The starting design is a 122-residue nanobody that sits against the thiamine biosynthesis protein ThiS, from the Bacteroidota/Chlorobiota group, mainly through its CDR2 and CDR3 loops. Every structure and effect described here comes from computational prediction, not measurement.

Target sequence: MNIKINGEILELNEKTNLSEFVTHRLNGKEPRGIAVALNDMIIPKSKWNETILSENDNVEIVHAVQGG

Starting nanobody, numbered sequentially along the chain: QVQLQESGGGLVQPGGSLTLSCAASGYTNNTVATGWFRQAPGKENEGVAAIFVSPPRTTYADSVKGRFTISRDNAKDTVYLRMNSLKPEDTAIYYCASFVYDEEDEDVYTYWGQGTQVTVSS

The two are predicted to dock like this:
């Protein structure tokens, strides 16, 4: 299935929850210092494991610290 | 710690308007976003609207687009949800949630208000 992540199209081979997706996107690192929006609605971290991605979902990862 | 208090709920007729407030206190300088969520009896909690701090941006669930407006008063640390053209299906407990970066833990935490009831009925 295809999803959008920060404006880029990404193909997923399997059904994935938001927690798994975010962890994979961060190369296995802990998802620290970020907030996540799904289809323009921010999703609390406590809900990531139960939030299942669907075809054409739009995911946005927002980094709290923009410095550097 | 961040503490949130919702207000402005009540009983209104279909087609009516309400404005909800979400007043924040505590360490609010590192807020990433504030969102409004609602839970109707027997239903799952759903996102309604959100306002992001940087870059400034607002978002809405499809079911409320064109009827609801989220805004923020930075001087009062208060986020508002202006609800127009209310429908019976908007009946729910409305919660605000703030997503705040904690410099010590280097992570984002979610803080919830206690909820305010909105009832839209003839």
């Amino acid at each position: 299935m295809n999803i959008k992540i920060n404006g880029e199209i990404l193909e997923l081979n399997e059904k994935t929850n938001l927690s798994e997706f975010v962890t994979h996107r961060l190369n296995g690192k802990e998802p620290r210092g970020i907030a996540v929006a799904l289809n323009d609605m921010i999703i609390p971290k406590s809900k990531w494991n139960e939030t299942i991605l669907s075809e054409n979902d739009n995911v946005e990862i927002v980094h709290a610290v923009q410095g550097g | 710690q961040v503490q949130l208090q919702e207000s402005g709920g009540g009983l209104v007729q279909p087609g009516g308007s309400l404005t909800l407030s979400c007043a924040a206190s505590g360490y609010t300088n590192n807020t990433v976003a504030t969102g409004w969520f609602r839970q109707a009896p027997g239903k799952e909690n759903e996102g309604v609207a959100a306002i992001f701090v940087s870059p400034p941006r607002t978002t809405y669930a499809d079911s409320v687009k064109g009827r609801f407006t989220i805004s923020r008063d930075n001087a009062k640390d208060t986020v508002y949800l202006r609800m127009n053209s209310l429908k019976p299906e908007d009946t729910a407990i409305y919660y605000c949630a703030s997503f705040v970066y904690d410099e010590e833990d280097e992570d984002v935490y979610t803080y919830w208000g206690q909820g305010t009831q909105v009832t839209v009925s003839s």

In CDR3, Asp105, Glu106, Asp107 and Val108 run along target Arg32, Gly33 and Ile34, largely through hydrogen bonds involving the backbone, and Asp107 forms a salt bridge with target Lys45. The binder's Phe52 and Phe99 cover target Ile42, while its Phe37, Phe99, Thr110 and Trp112 surround target Pro44. In CDR2, Arg57 pairs with target Asp40 and Glu60, and Thr59 hydrogen-bonds to that aspartate's backbone. Binder Val32 and Tyr101 meet target Ala64. All mutations below are in the binder.

V32L+T59I+Y101M likely disfavors complex formation strongly. The mutant cannot be placed reliably, so only the old contacts offer clues. Isoleucine lacks the hydroxyl with which Thr59 can bond to target Asp40, and methionine replaces a ring lying on target Gly33, Ala64 and Val65. Either loss could matter, as could the larger leucine.

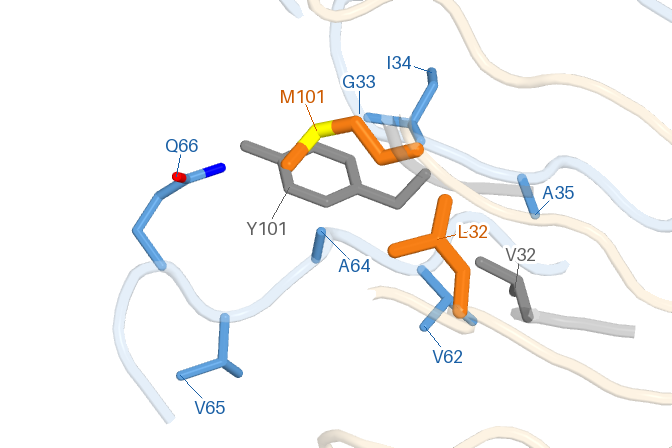
V32L and Y101M near target Gly33, Ala64 and Val65, with old side chains gray, new ones orange and target residues blue. The close-ups each come from a single predicted structure, whose polar contacts are dashed; a bond that most other predictions lack is treated as absent in the text.

Against the running best, V32I+F52Y+D107S likely loses on binding. No dependable pose emerges. Serine cannot keep the salt bridge to target Lys45, and tyrosine brings a polar hydroxyl toward the nonpolar target Ile42, but their effects cannot be separated from that of V32I.

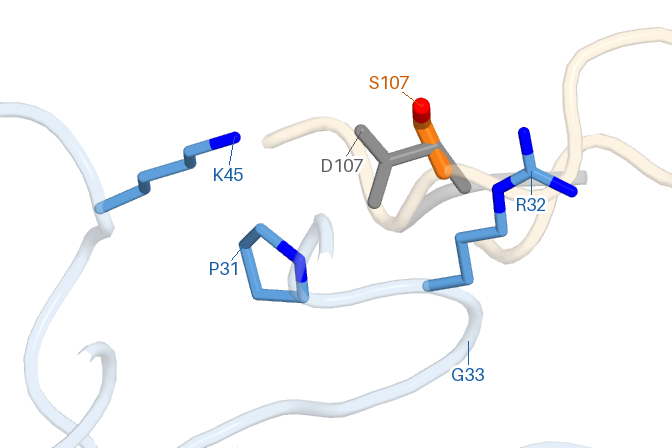
D107S beside target Pro31, Arg32, Gly33 and Lys45.

V32I+Y101R+D105K is likely, relative to the running best, highly detrimental to binding the target. Its binding geometry is uncertain. CDR3 gains considerable positive charge and loses an aromatic ring, which may suit it poorly to a surface bearing target Arg32 and Lys45.

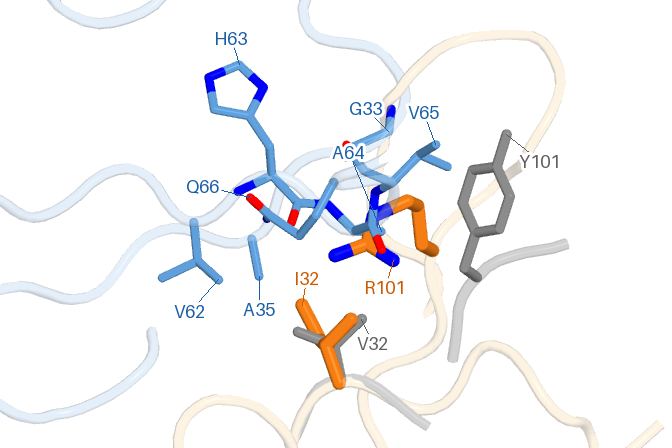
Y101R and V32I, laid onto the earlier pose, near target Gly33, Ala64 and Val65.

Relative to the running best, R57S+E106Q+D107K seems to strongly disfavor complex formation with the target. No convincing complex is predicted, but the charges suggest a reason. Serine gives up the salt bridges to target Asp40 and Glu60, while lysine puts a like charge where aspartate paired with target Lys45.

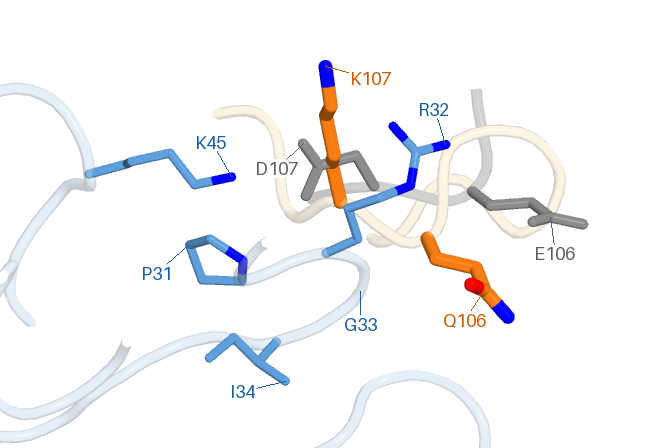
D107K and E106Q, laid onto the earlier pose, near target Arg32, Gly33 and Lys45.

If S54A+D107T is introduced into the binder, binding to the target is expected to weaken. The mutant's placement is unresolved. Binder Ser54 has no stable contact to lose, so the missing salt bridge to target Lys45 is the more apparent cost in this background.

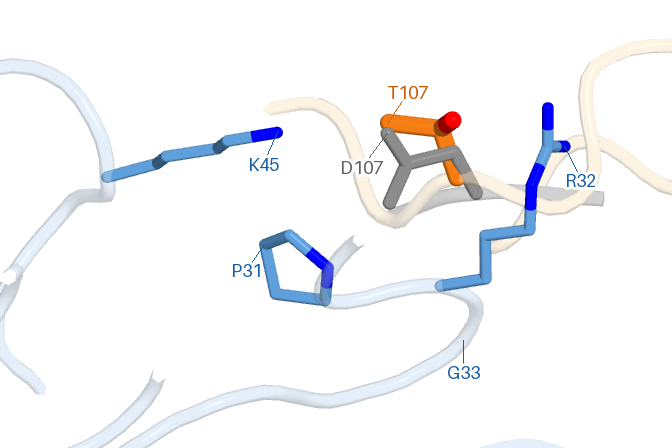
D107T beside target Pro31, Arg32, Gly33 and Lys45.

F99E+D105N+T110L likely disfavors complex formation by a wide margin. Without a trustworthy pose, the cause must be inferred. Glutamate replaces a ring resting on target Ile42 and Pro44, and burying a charge against nonpolar side chains is usually costly. Leucine may also crowd that proline.

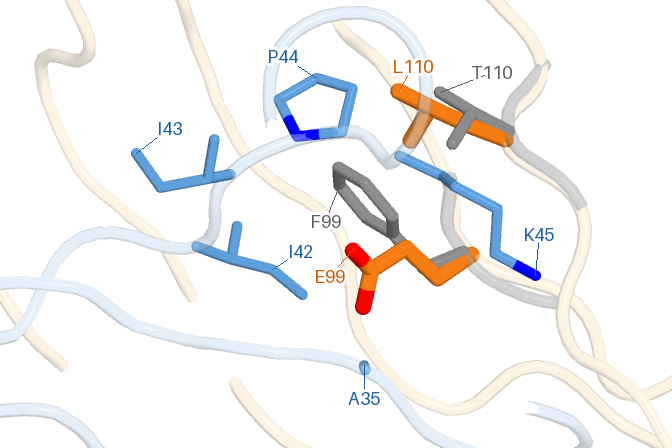
F99E and T110L, laid onto the earlier pose, near target Ile42, Pro44 and Lys45.

Against the running best, F52W+E106L likely wins on binding. Where phenylalanine touches only target Ile42, the larger tryptophan spreads over target Ala35, Ala37, Ile42 and Val62. Binder Leu106 keeps the backbone hydrogen bond to target Gly33, which needs no particular side chain. Fuller coverage of the hydrophobic patch is a plausible source of the gain, and both mutations are carried forward.

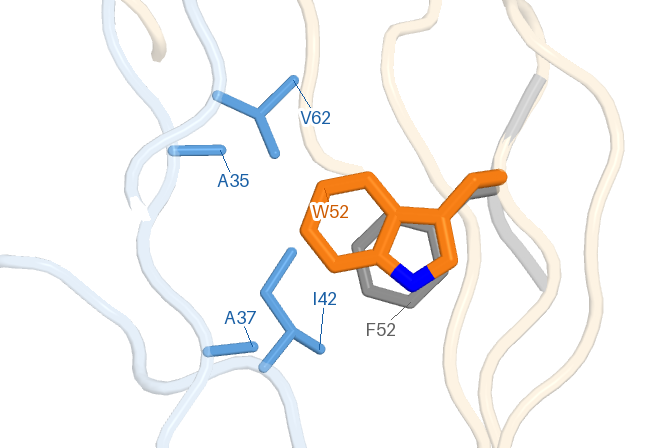
F52W with target Ala35, Ala37, Ile42 and Val62.

T59I+F99V+L106V is likely, relative to the running best, very harmful to binding. The prediction settles on no clear arrangement. Isoleucine again removes the hydroxyl beside target Asp40, and the short valine at binder position 99 may fail to reach target Ile42 and Pro44.

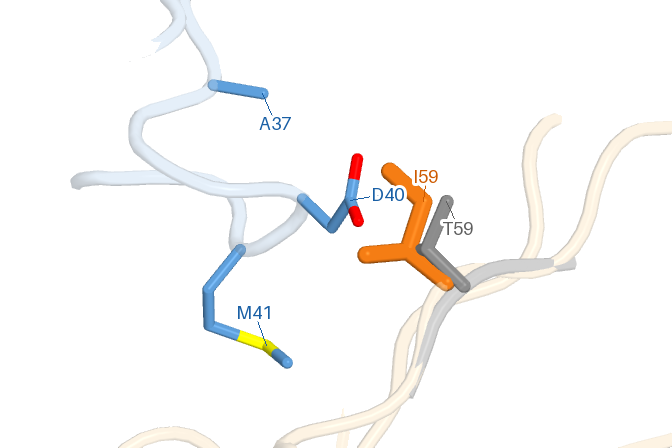
T59I, laid onto the earlier pose, near target Ala37, Asp40 and Met41.

Relative to the running best, Y101H+T110I seems to disfavor complex formation sharply. Its new contacts cannot be read with confidence. Histidine offers target Gly33 and Ala64 a smaller, more polar ring, and isoleucine removes a hydroxyl from a position that only grazes target Pro44. Either could be responsible.

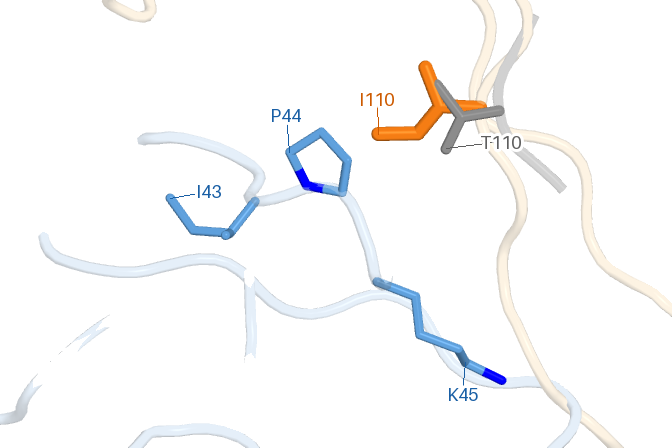
T110I, laid onto the earlier pose, near target Ile43, Pro44 and Lys45.

If D105T+L106E+Y109L is introduced, binding is predicted to stay about the same. Binder Thr105 and Glu106 preserve the backbone hydrogen bonds to target Arg32 and Gly33, and binder position 109 makes no lasting contact in either form. Elsewhere, binder Glu44 comes close to the like-charged target Glu50. The tie despite undoing E106L hints that tryptophan supplies the earlier gain. The running best is unchanged.

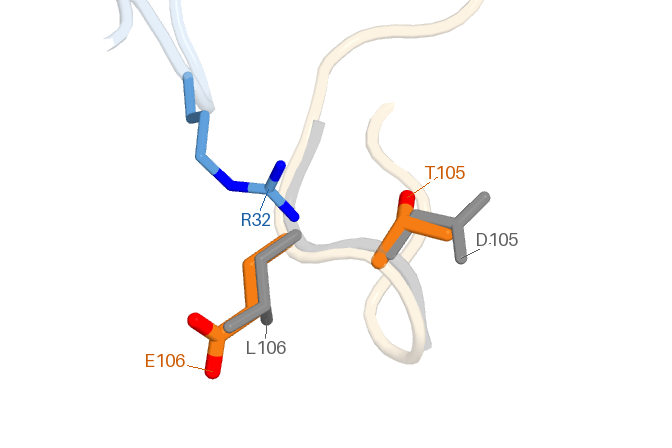
L106E and D105T beside target Arg32.

L106S+D107N likely disfavors complex formation strongly. Binder Ser106 keeps its backbone bond to target Gly33 and now leans on target Arg32. Binder Asn107, however, only brushes target Gly33 and Lys45, losing the aspartate's hydrogen bond, salt bridge and packing against target Arg32. Since asparagine is close to aspartate in shape, this design appears to rely on the charge.

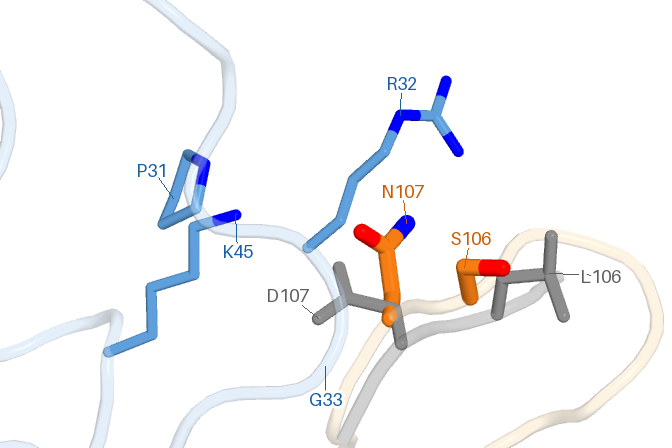
D107N and L106S with target Pro31, Arg32, Gly33 and Lys45.

Against the running best, S54A+F99L+T110D likely wins on binding. Where threonine scarcely reaches target Pro44, binder Asp110 rests on it and hydrogen-bonds to the backbone and side chain of target Ser46. A carboxylate suits this spot, the start of a short helix, where backbone NH groups are typically free.

Binder Leu99 maintains contact with target Ile42 and Pro44, and the binder's Ala33, Phe37 and Ala50 now close around that isoleucine, perhaps because leucine lets the surfaces settle together. Binder Val32 loosens from target Ala64, binder Trp52 leaves target Ala37, and binder Ala54 makes no steady contact. No single mutation can claim the gain, and all three are carried forward.

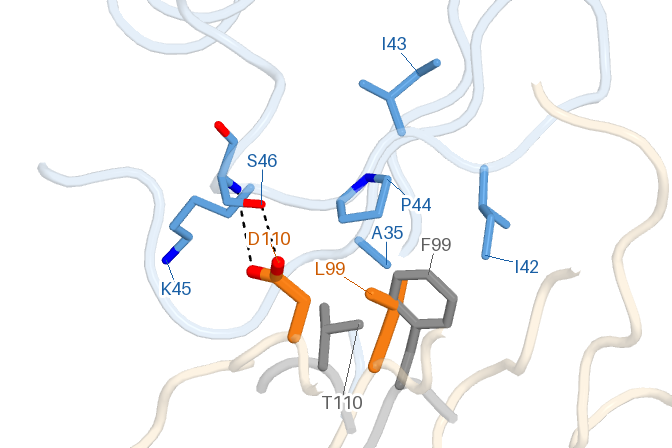
F99L and T110D with target Ile42, Pro44, Lys45 and Ser46.

A33S+T59D+D107S is likely, relative to the running best, detrimental to binding the target. The nanobody adopts a different pose. Its Ser33 loses target Ile42, its Asp59 lies on target Val65 instead of Asp40, and its Ser107 bonds to the backbone of target Glu30, Pro31 and Ile34, with no salt bridge. Repulsion between the new aspartate and target Asp40 may contribute to the shift.

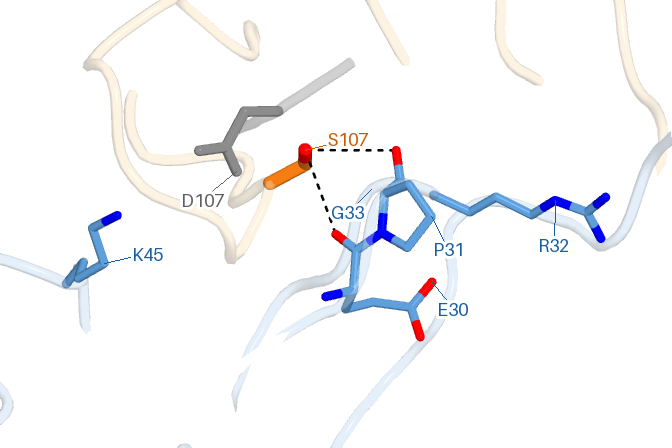
D107S with target Glu30, Pro31, Arg32, Gly33 and Lys45.

Relative to the running best, L99Y+D110T seems to greatly disfavor complex formation. No reliable pose is found. Tyrosine puts a bulky, polar-tipped ring beside target Ile42 and Pro44, while threonine removes the carboxylate facing target Ser46, so both packing and hydrogen bonding may suffer.

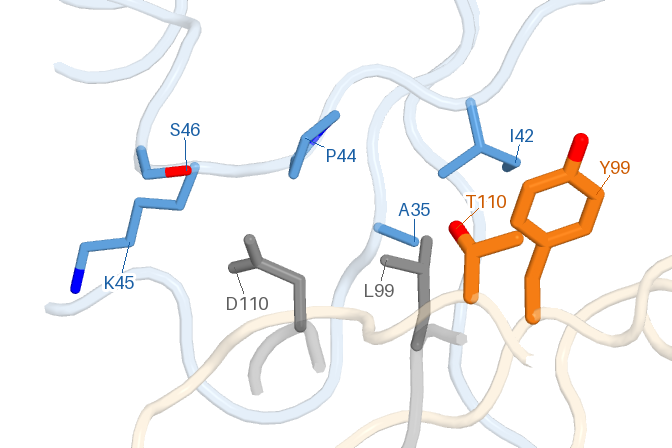
L99Y and D110T near target Ile42, Pro44 and Ser46.

If W52F+L99F+D105T is introduced, binding is expected to weaken greatly. Binder Phe52 touches target Ile42 and Val62 but misses Ala35. Binder Phe99 still meets target Ile42 and Pro44, yet the binder's Ala33 and Phe37 lose their hold on that patch, while its Val32 regains target Ala64. Binder Thr105 drops the hydrogen bond to target Arg32. The pattern suggests that tryptophan at 52 and leucine at 99 fit more snugly than phenylalanines.

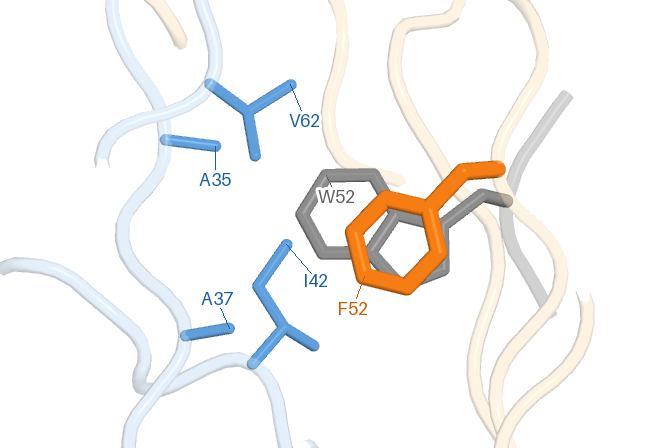
W52F with target Ala35, Ala37, Ile42 and Val62.

V32L+A33R+R57H likely disfavors complex formation severely. The mutant has no well-defined placement. A long, charged arginine probably fits poorly where alanine lies against target Ile42, and the shorter, mostly neutral histidine is unlikely to sustain the salt bridge to target Glu60.

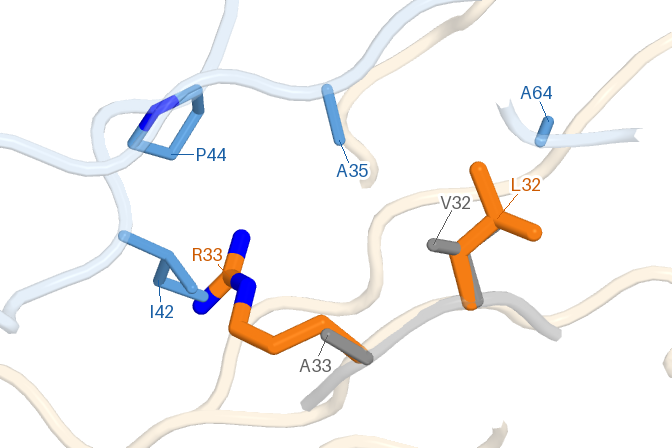
V32L and A33R, laid onto the earlier pose, near target Ala35, Ile42 and Ala64.

Against the running best, N29D+D107T+Y109L likely wins on binding. The contacts do not explain this well. Binder Thr107 only skims target Pro31, Gly33 and Lys45, the salt bridge is gone, and binder Asp105 loses its bond to target Arg32. The binder's Asp29 and Leu109 make no stable contact, although its Leu106 now lies against target Arg32 and its Asp110 against target Ser46.

All three mutations are carried forward. D107T is also part of an earlier losing mutant, so its effect may depend on context: with Asp110 anchoring the loop nearby, the charge at 107 may be less necessary.

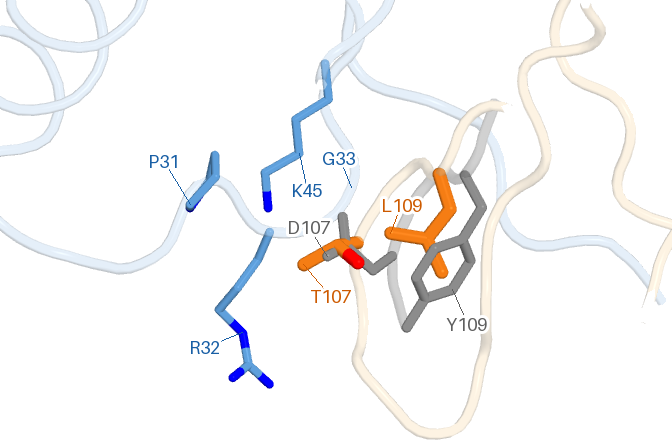
D107T and Y109L with target Pro31, Arg32, Gly33 and Lys45.

G35P+Y101S+L106H is likely, relative to the running best, highly detrimental to binding. How it would sit is unclear. Serine removes the ring on target Gly33, and histidine replaces the leucine against target Arg32. Proline may also distort the binder strand that passes target Ile42.

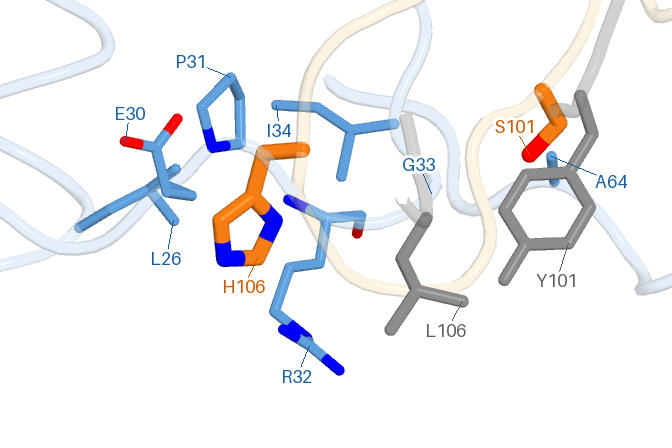
L106H and Y101S, laid onto the earlier pose, near target Arg32, Gly33 and Ala64.

Relative to the running best, N30Y+D110P seems to strongly disfavor complex formation. No credible pose results. Binder Asn30 has no regular partner on the target, so suspicion falls on the proline, which constrains the loop and removes the aspartate that hydrogen-bonds to target Lys45 and Ser46.

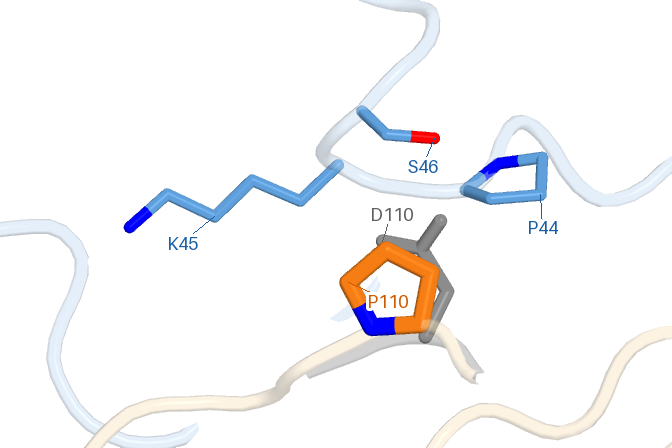
D110P, laid onto the earlier pose, near target Pro44, Lys45 and Ser46.

The best design overall carries N29D+F52W+S54A+F99L+E106L+D107T+Y109L+T110D. It is predicted to bind far better than the starting nanobody, with moderate confidence in the modelled interface.

Final sequence: QVQLQESGGGLVQPGGSLTLSCAASGYTDNTVATGWFRQAPGKENEGVAAIWVAPPRTTYADSVKGRFTISRDNAKDTVYLRMNSLKPEDTAIYYCASLVYDEEDLTVLDYWGQGTQVTVSS

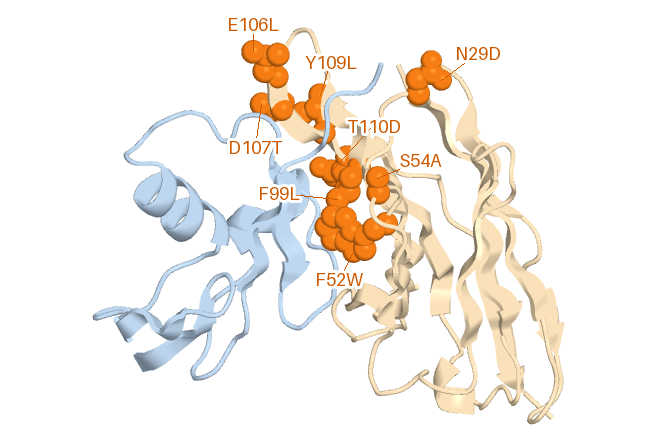
The final complex, with the target pale blue, the binder pale orange and the side chains that differ from the start as orange spheres.

For this target, the predictions favor close nonpolar packing around its Ile42 and Pro44. That means a broad tryptophan at binder position 52, extending to target Ala35 and Val62, and a medium-sized leucine at binder position 99, supported by the binder's Phe37, Ala50 and Trp112. Around this core they favor matched polar groups: aspartate at 110 for the helix start at target Lys45 and Ser46, arginine at 57 for target Glu60, and threonine at 59 for the backbone of target Asp40. The binder's Tyr101, Val108 and the backbone of its residue 106 hold target Gly33, with either leucine or glutamate tolerated at 106.

The predictions argue against charged or oversized side chains at binder positions 33 and 99, added positive charge in CDR3, replacement of Tyr101, and proline at 35 or 110. An acid at binder position 107 seems worth keeping unless the loop has another anchor. Because the mutations are tested in groups, each of these preferences remains an inference.